# Nanobody mutations against a bacterial HTH araC/xylS-type domain-containing protein

The target was a bacterial HTH araC/xylS-type domain-containing protein, possibly one domain of it: MSIQLKQLGFELLDDTRKQQIEKIKSVVIEHVHYSTDKKFPFAEIISKALHKEYSQLSKLFSETEGVTIEHYVIIQKIEKAKELLAYNEMNLNEISFKLGYSSVAHLSTQFKKVTGFTPSQFKAQGIHLRKSISDL

The starting nanobody, numbered sequentially along its chain, was: QVQLVESGGGLVQAGGSLRLSCAASGSISYNYSQGWYRQAPGKQRELVATIDTLGNELYADSVKGRFTISRDNAKNTVYLQMNSLKPEDTAVYYCRHLATVRGTLGYYWGQGTQVTVSS

Predicted starting complex, target first:
């Protein structure tokens, strides 16, 4: 009965594939958002965590999620960078270092490709909005 | 909240063409990947095509050379040009975004548009 609804309105992975996808995401999120380790050899870490060849996991992830694991890592770094910019406690050099970018220029280029704004443009929008609210 | 609205589906003869559009409304902060999935009766939903922020395109093998994904970021719209349509392309086509909405990174789906290819 529910198979018809799942085939028409929902996509289901089998339990094993769902577990693999969620584990890959969890590994990436943990290292990008919560680890103190600036280096993230994600292919090695993911392969070891799931006890499978990275090429198999990369293919599964791409076919299911519609983005590569590599791009997912970039997305997570950019989300963290946005958070750090919003808190206004770190400068761009500190953020670049924390997230494992080689330079502010590297972070800025990637940030702009992904969001459409440089980190400075993003930060300025947030500061401008805060000043407007407090002036009311 | 985000609403994705597909359009351009319908009935078409084999060998014909259709262009699907997916317009996004609401407050999308950042859209990392946009794409199309499809589900035929009795089958699992499958990837058709995606385009990421770096311009990388992914296509299912069954549609390579016949389908082309594109986007207009100014209109928050993603397109699927479907050429040389075959009866096996008959399915409900779903738009999907991987995006951040109100600080939450997630997958956001449209309600789907029917494409029917008759022989």

All structures and binding outcomes described here came from computation, not experiment.

## Candidate 1: D52→L and Y107→I

The binder bearing D52→L and Y107→I was predicted to engage the target far less tightly than the starting design. Originally, D52 in CDR2 lay against target H71, and Y107 in CDR3 rested on target E65 and hydrogen-bonded to it. The variant could not be placed reliably. Both mutations put pure hydrocarbon beside polar partners, but either could have been responsible.

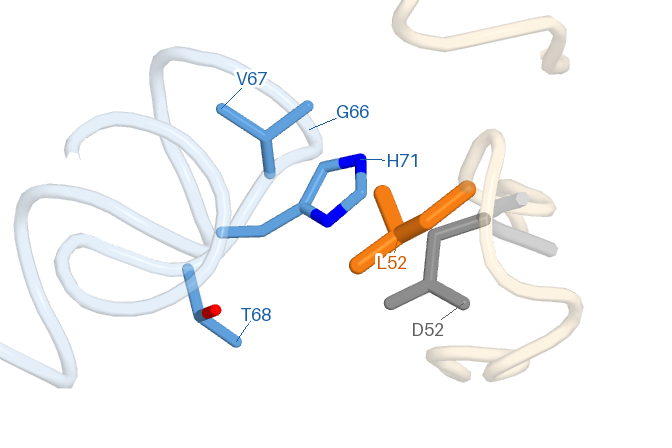
D52→L near target G66, V67, T68 and H71, with the old side chain in gray, the new one in orange and target residues in blue. Throughout, dashed lines are the polar contacts of just the one model drawn; the text follows the consensus of the predictions, so the two can differ.

## Candidate 2: T50→K and T100→S

Once T50→K and T100→S were introduced, the nanobody became a much weaker binder in the model, with no dependable docking position. T50 in CDR2 had nestled against target G66 and hydrogen-bonded to its backbone, while T100 in CDR3 had touched and hydrogen-bonded to target E79. A long lysine seemed awkward so near the target's main chain, though this pair alone could not establish that.

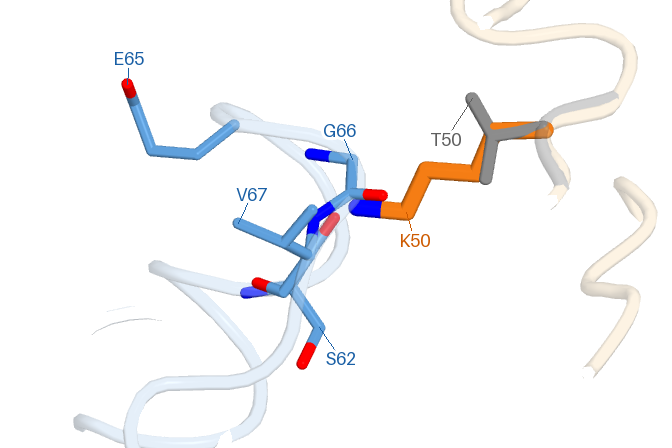
T50→K near target S62, E65, G66 and V67, with the variant laid onto the earlier design's pose.

## Candidate 3: L58→H

Judged against the starting design, L58→H diminished predicted binding. L58 in CDR2 had only grazed target S62 and G66, and histidine kept just the faint contact with S62. So small a difference did not readily explain the loss.

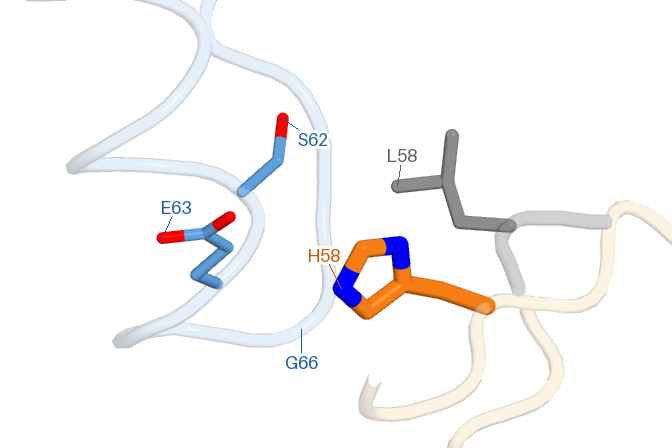
L58→H beside target S62, E63 and G66.

## Candidate 4: L105→M and Y107→K

The binder bearing L105→M and Y107→K, both in CDR3, was expected to hold the target less tightly than the starting design. The pose shifted. Where L105 had lain on target I75, methionine met target L136, and binder Y32 lost its packing against target E79. K107 replaced the tyrosine's hydrogen bond to target E65 with a salt bridge, but also came close to the like charge of target K25. Repulsion and disturbed packing may together have outweighed the new ion pair.

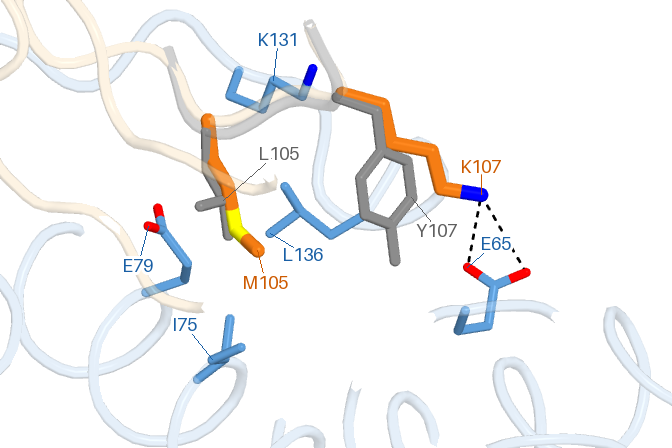
L105→M and Y107→K with target E65, I75, E79, K131 and L136, the old binder laid onto the new pose.

## Candidate 5: Y32→H and S33→N

With Y32→H and S33→N in CDR1, predicted binding became far weaker, and no trustworthy complex emerged. Y32 had lain against target I75, E79 and V114 while hydrogen-bonding to E79 and K82. S33 had hydrogen-bonded to the backbone of target G66. Histidine is shorter than tyrosine and asparagine bulkier than serine, so either could have spoiled the fit.

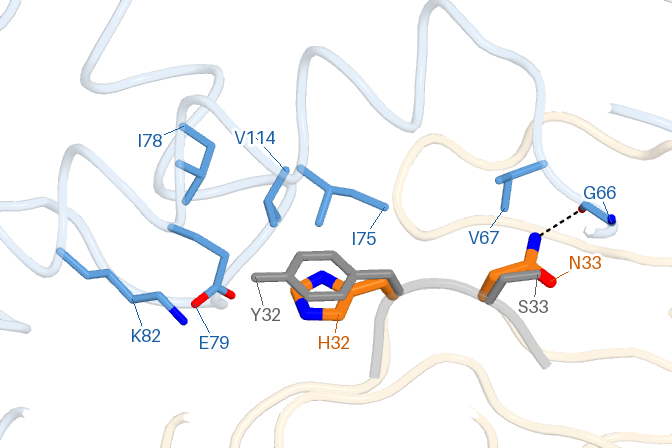
Y32→H and S33→N among target G66, V67, I75, I78, E79, K82 and V114.

## Candidate 6: T100→S

Compared with the starting design, T100→S alone improved predicted binding and was carried forward. Serine kept the hydrogen bond to target E79 but gave up threonine's packing there. Binder L105 now lay against E79, and framework Q44 reached target D14. Removing a methyl group may have let CDR3 settle more comfortably. The result also pointed to T50→K as the likely problem in candidate 2.

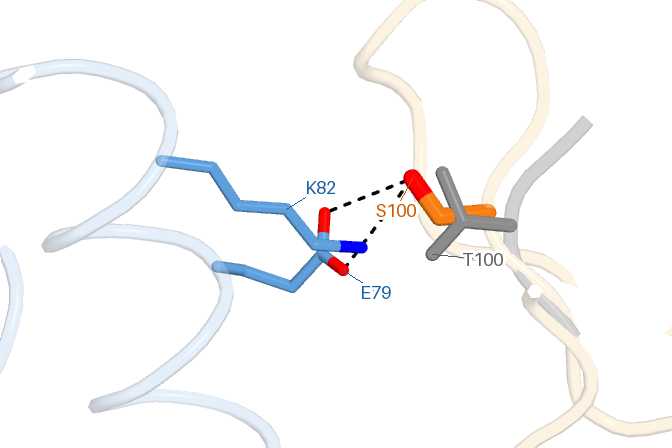
T100→S beside target E79 and K82.

## Candidate 7: Y32→F and D52→H

The binder bearing Y32→F and D52→H was predicted to engage the target much less tightly than the best design so far. Its placement was too uncertain to interpret. Phenylalanine lacked the hydroxyl that binder Y32 had offered target E79 and K82, while histidine replaced a carboxylate that now hydrogen-bonded to target H71. Two polar sites had been altered at once.

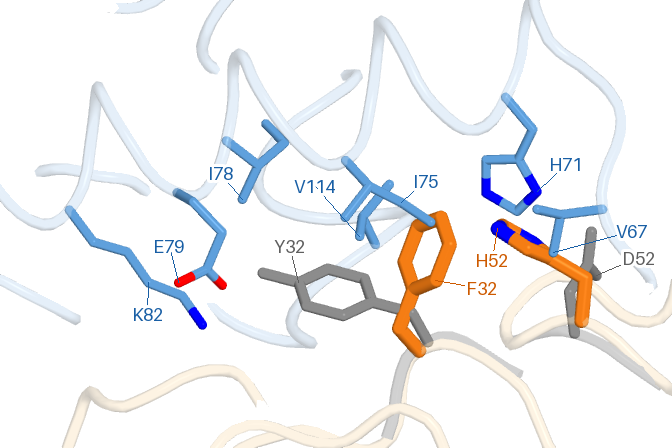
Y32→F and D52→H near target V67, H71, I75, E79, K82 and V114, with the variant laid onto the earlier design's pose.

## Candidate 8: Y32→F

Once Y32→F was introduced by itself, the nanobody again became a far weaker predicted binder, without a credible pose. Phenylalanine retained a ring suited to target I75 and V114, so the missing hydroxyl was the likely cause. Covering the charged E79 and K82 of the target without offering a hydrogen bond would be costly. This mutation could account for candidate 7, leaving the effect of D52→H unknown.

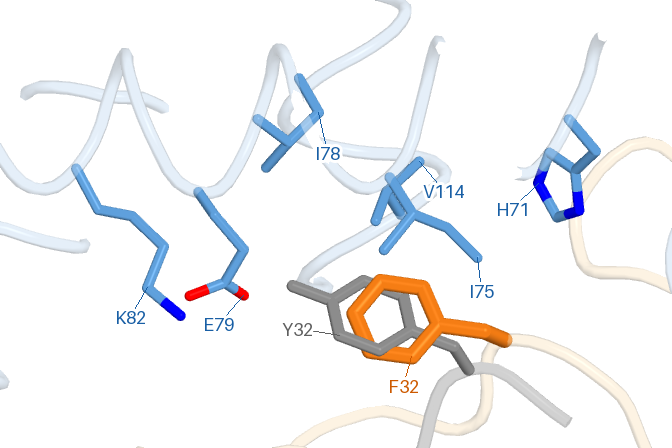
Y32→F among target H71, I75, I78, E79, K82 and V114.

## Candidate 9: T53→S

Judged against the best design so far, T53→S left predicted binding about the same and was not kept. T53 in CDR2 had only brushed target K113 and V114. Serine sat more closely against V114, while binder Q44 lost contact with target D14. The threonine methyl apparently mattered little here.

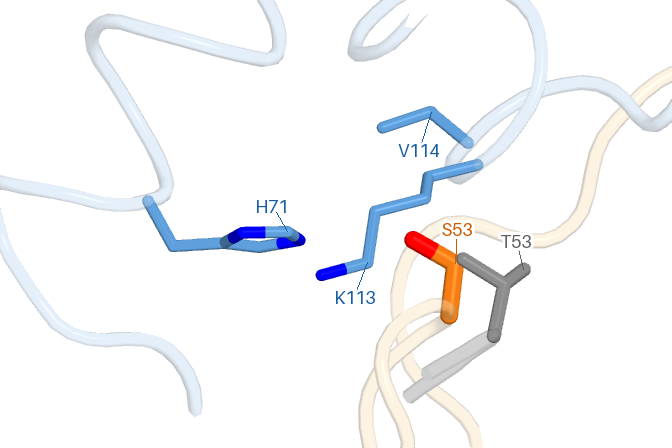
T53→S near target H71, K113 and V114.

## Candidate 10: L54→K

The binder bearing L54→K was expected to engage the target far less tightly than the best design so far, and it found no convincing position. L54 in CDR2 had leaned on target K113. Leucine can pack along a lysine's hydrocarbon stem, whereas a second lysine brings a like charge, so repulsion was a plausible explanation.

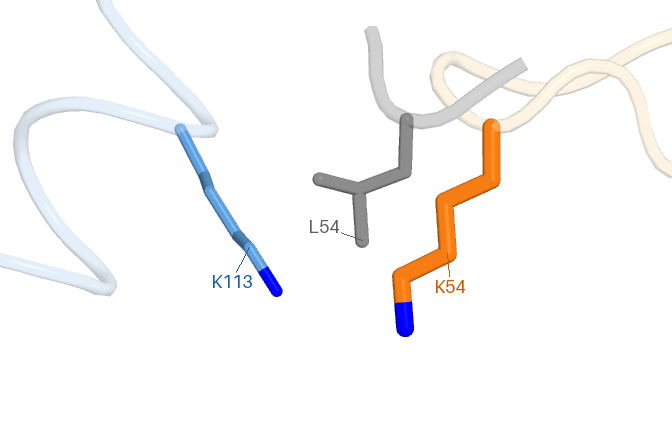
L54→K beside target K113.

## Candidate 11: S100→Q

With S100→Q in place, the nanobody became a weaker binder by prediction. Glutamine preserved the hydrogen bond to target E79 and added one to target K82. However, the contacts that had arrived with serine, binder L105 with target E79 and binder Q44 with target D14, disappeared. The longer side chain seemed to gain its extra bond at the expense of the surrounding fit.

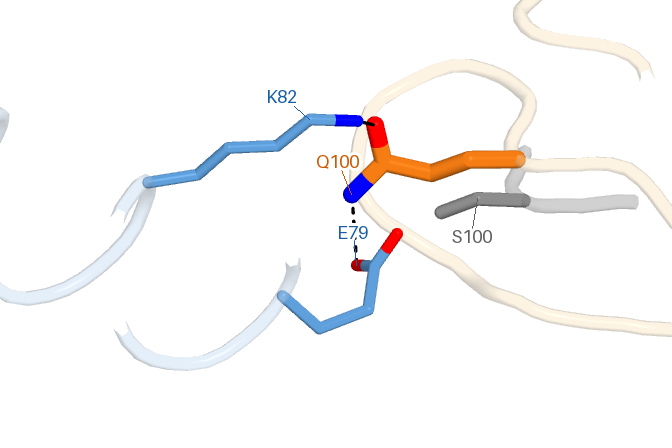
S100→Q beside target E79 and K82.

## Candidate 12: D52→E

Relative to the best design so far, D52→E made no appreciable difference to predicted binding and was not adopted here. Glutamate kept aspartate's packing and hydrogen bond with target H71, and its extra reach added contact with target V67 and a hydrogen bond to the backbone of target T68. Binder L54 also met H71. The contacts did not explain why this richer interface brought no gain.

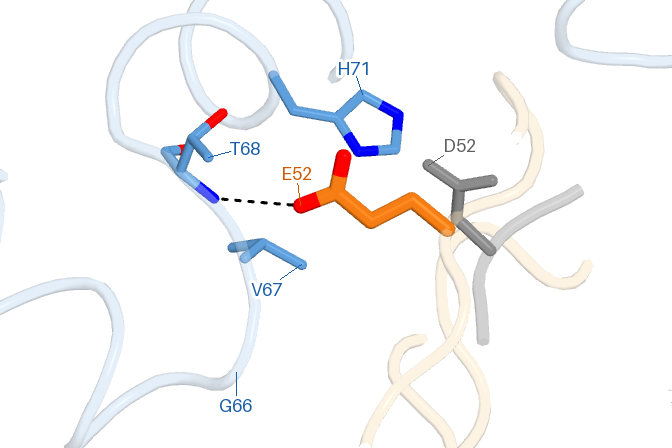
D52→E near target G66, V67, T68 and H71.

## Candidate 13: Y30→T and Y107→W

The binder bearing Y30→T and Y107→W was predicted to engage the target more tightly than the best design so far, and both mutations were carried forward. Y30 in CDR1 had rested on target K82 and F122, whereas threonine hydrogen-bonded to K82 and lay against target T115. W107 gave up the tyrosine's interactions with target E65 and settled against target K25 and Y72.

Binder R96 now touched E65 and formed a salt bridge with it, perhaps compensating. Binder T53 closed on target V114, while binder Q44 left target D14. This comparison could not divide the credit between the mutations.

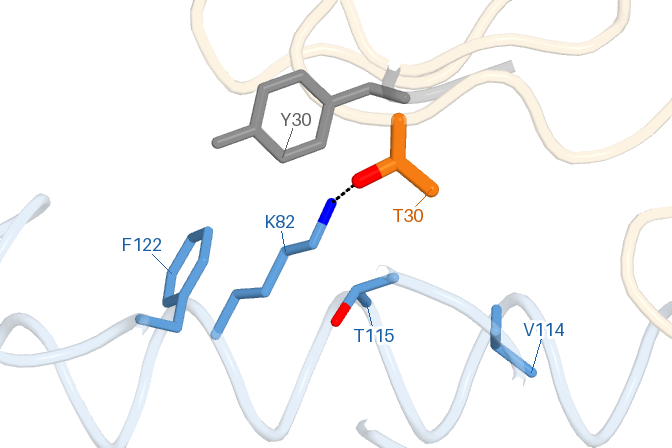
Y30→T near target K82, V114, T115 and F122.

## Candidate 14: G103→Y

Once G103→Y was introduced, the nanobody was modelled as neither a tighter nor a weaker binder, and glycine was retained. G103 in CDR3 had scarcely reached target E79, while tyrosine spread across target K82, A86 and F122. The added packing may have been offset by the loss of glycine's backbone freedom.

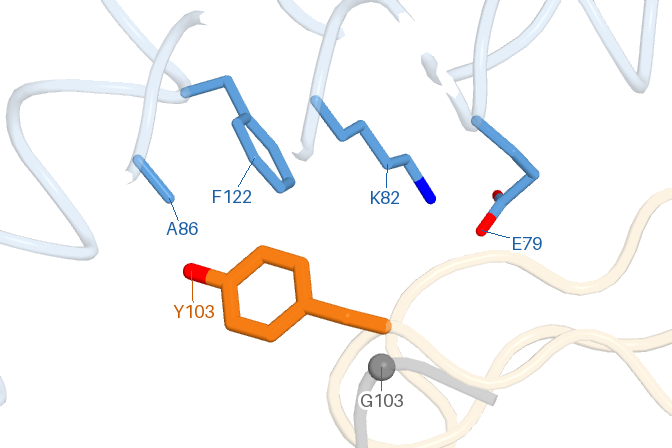
G103→Y near target E79, K82, A86 and F122.

## Candidate 15: S100→L

Judged against the best design so far, S100→L sharply diminished predicted binding and left the docking unresolved. Leucine could not replace serine's hydrogen bond to target E79. Threonine and glutamine had both kept that bond yet fared less well than serine, which suggested that this position wanted a donor with as little bulk as possible.

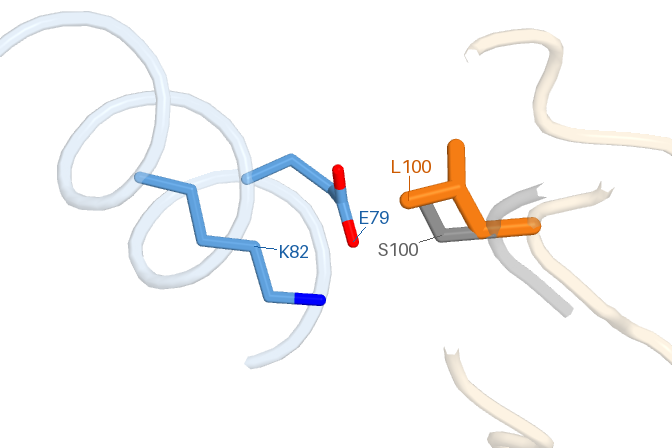
S100→L beside target E79 and K82.

## Candidate 16: Y32→R

The binder bearing Y32→R was predicted to hold the target far less tightly than the best design so far, with no reliable binding arrangement. Y32 had been lying against target I75, I78, E79 and V114 and hydrogen-bonding to E79 and K82. Arginine might have paired with E79, but it would also have brought positive charge near K82 and a flexible chain onto a hydrophobic patch. Taken with the phenylalanine result, this suggested that ring and hydroxyl both mattered.

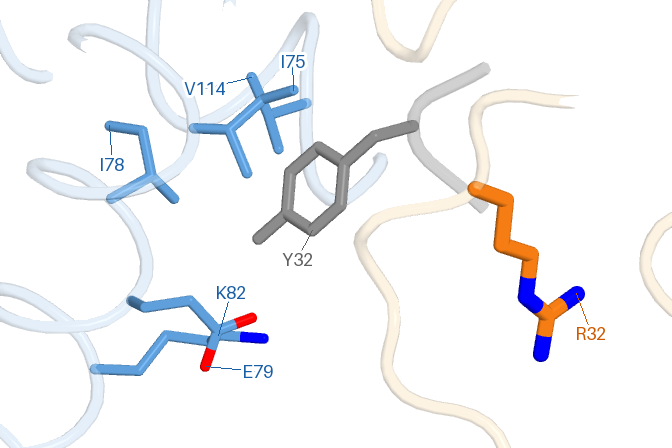
Y32→R among target I75, I78, E79, K82 and V114.

## Candidate 17: D52→E and W107→Y

Once D52→E and W107→Y were introduced together, the nanobody became a tighter predicted binder, and both were kept. E52 again added target V67 and the T68 backbone to aspartate's interactions with H71. Y107 traded tryptophan's packing against target K25 and Y72 for the hydrogen bond to target E65. Binder T30 and L54 gained contact with target V114, and binder L58 with V67.

Meanwhile, binder Y32 lost its hydrogen bond to target K82, and binder R96 lost its packing and salt bridge with E65. Since D52→E had been neutral on an earlier background, the gain could have come from the restored tyrosine or from the combination.

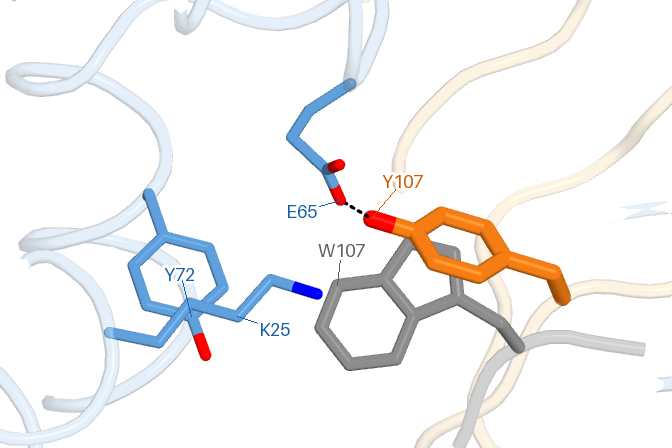
W107→Y near target K25, E65 and Y72.

## The final design

Candidate 17 was the best overall, with a confidently modelled interface and far better predicted binding than the start. Its net mutations were Y30→T, D52→E and T100→S. It differed from the lower-ranked candidate 12 only by Y30→T, which indirectly supported a benefit from that threonine.

Its sequence was: QVQLVESGGGLVQAGGSLRLSCAASGSISTNYSQGWYRQAPGKQRELVATIETLGNELYADSVKGRFTISRDNAKNTVYLQMNSLKPEDTAVYYCRHLASVRGTLGYYWGQGTQVTVSS

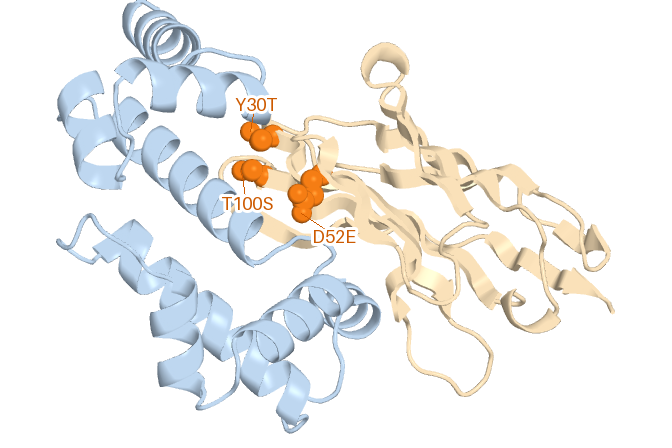
The whole final complex, with the target in pale blue, the binder in pale orange and side chains that differ from the start as orange spheres.

## What this target wants from a binder

The predictions favored tyrosine at binder position 32, with its ring against target I75, I78 and V114 and its hydroxyl bonded to E79. Nearby, they favored small hydroxyl side chains: serine at 100 for target E79, and threonine at 30 for target K82.

The target's backbone from T64 to T68 provided another anchor, hydrogen-bonding to binder S33, Y37, T50, E52 and R96. The best models had an acidic residue at 52 facing target H71, and the final one had tyrosine at 107 for target E65, although tryptophan was accommodated. Leucines supplied packing, with binder L54 on target K113 and V114, L58 and L98 on V67, and L105 on I75. Framework L47 and D61 met target E63 and K59, but were never varied.

The predictions argued against phenylalanine or arginine at binder position 32, larger or nonpolar side chains at 100, lysine at 54 and histidine at 58. Lysine at 50 or 107 was also suspect, though each was tried only in a pair. Extra contacts alone did not reliably improve predicted binding, which seemed to depend more on satisfying the target's polar groups while preserving the packing around them.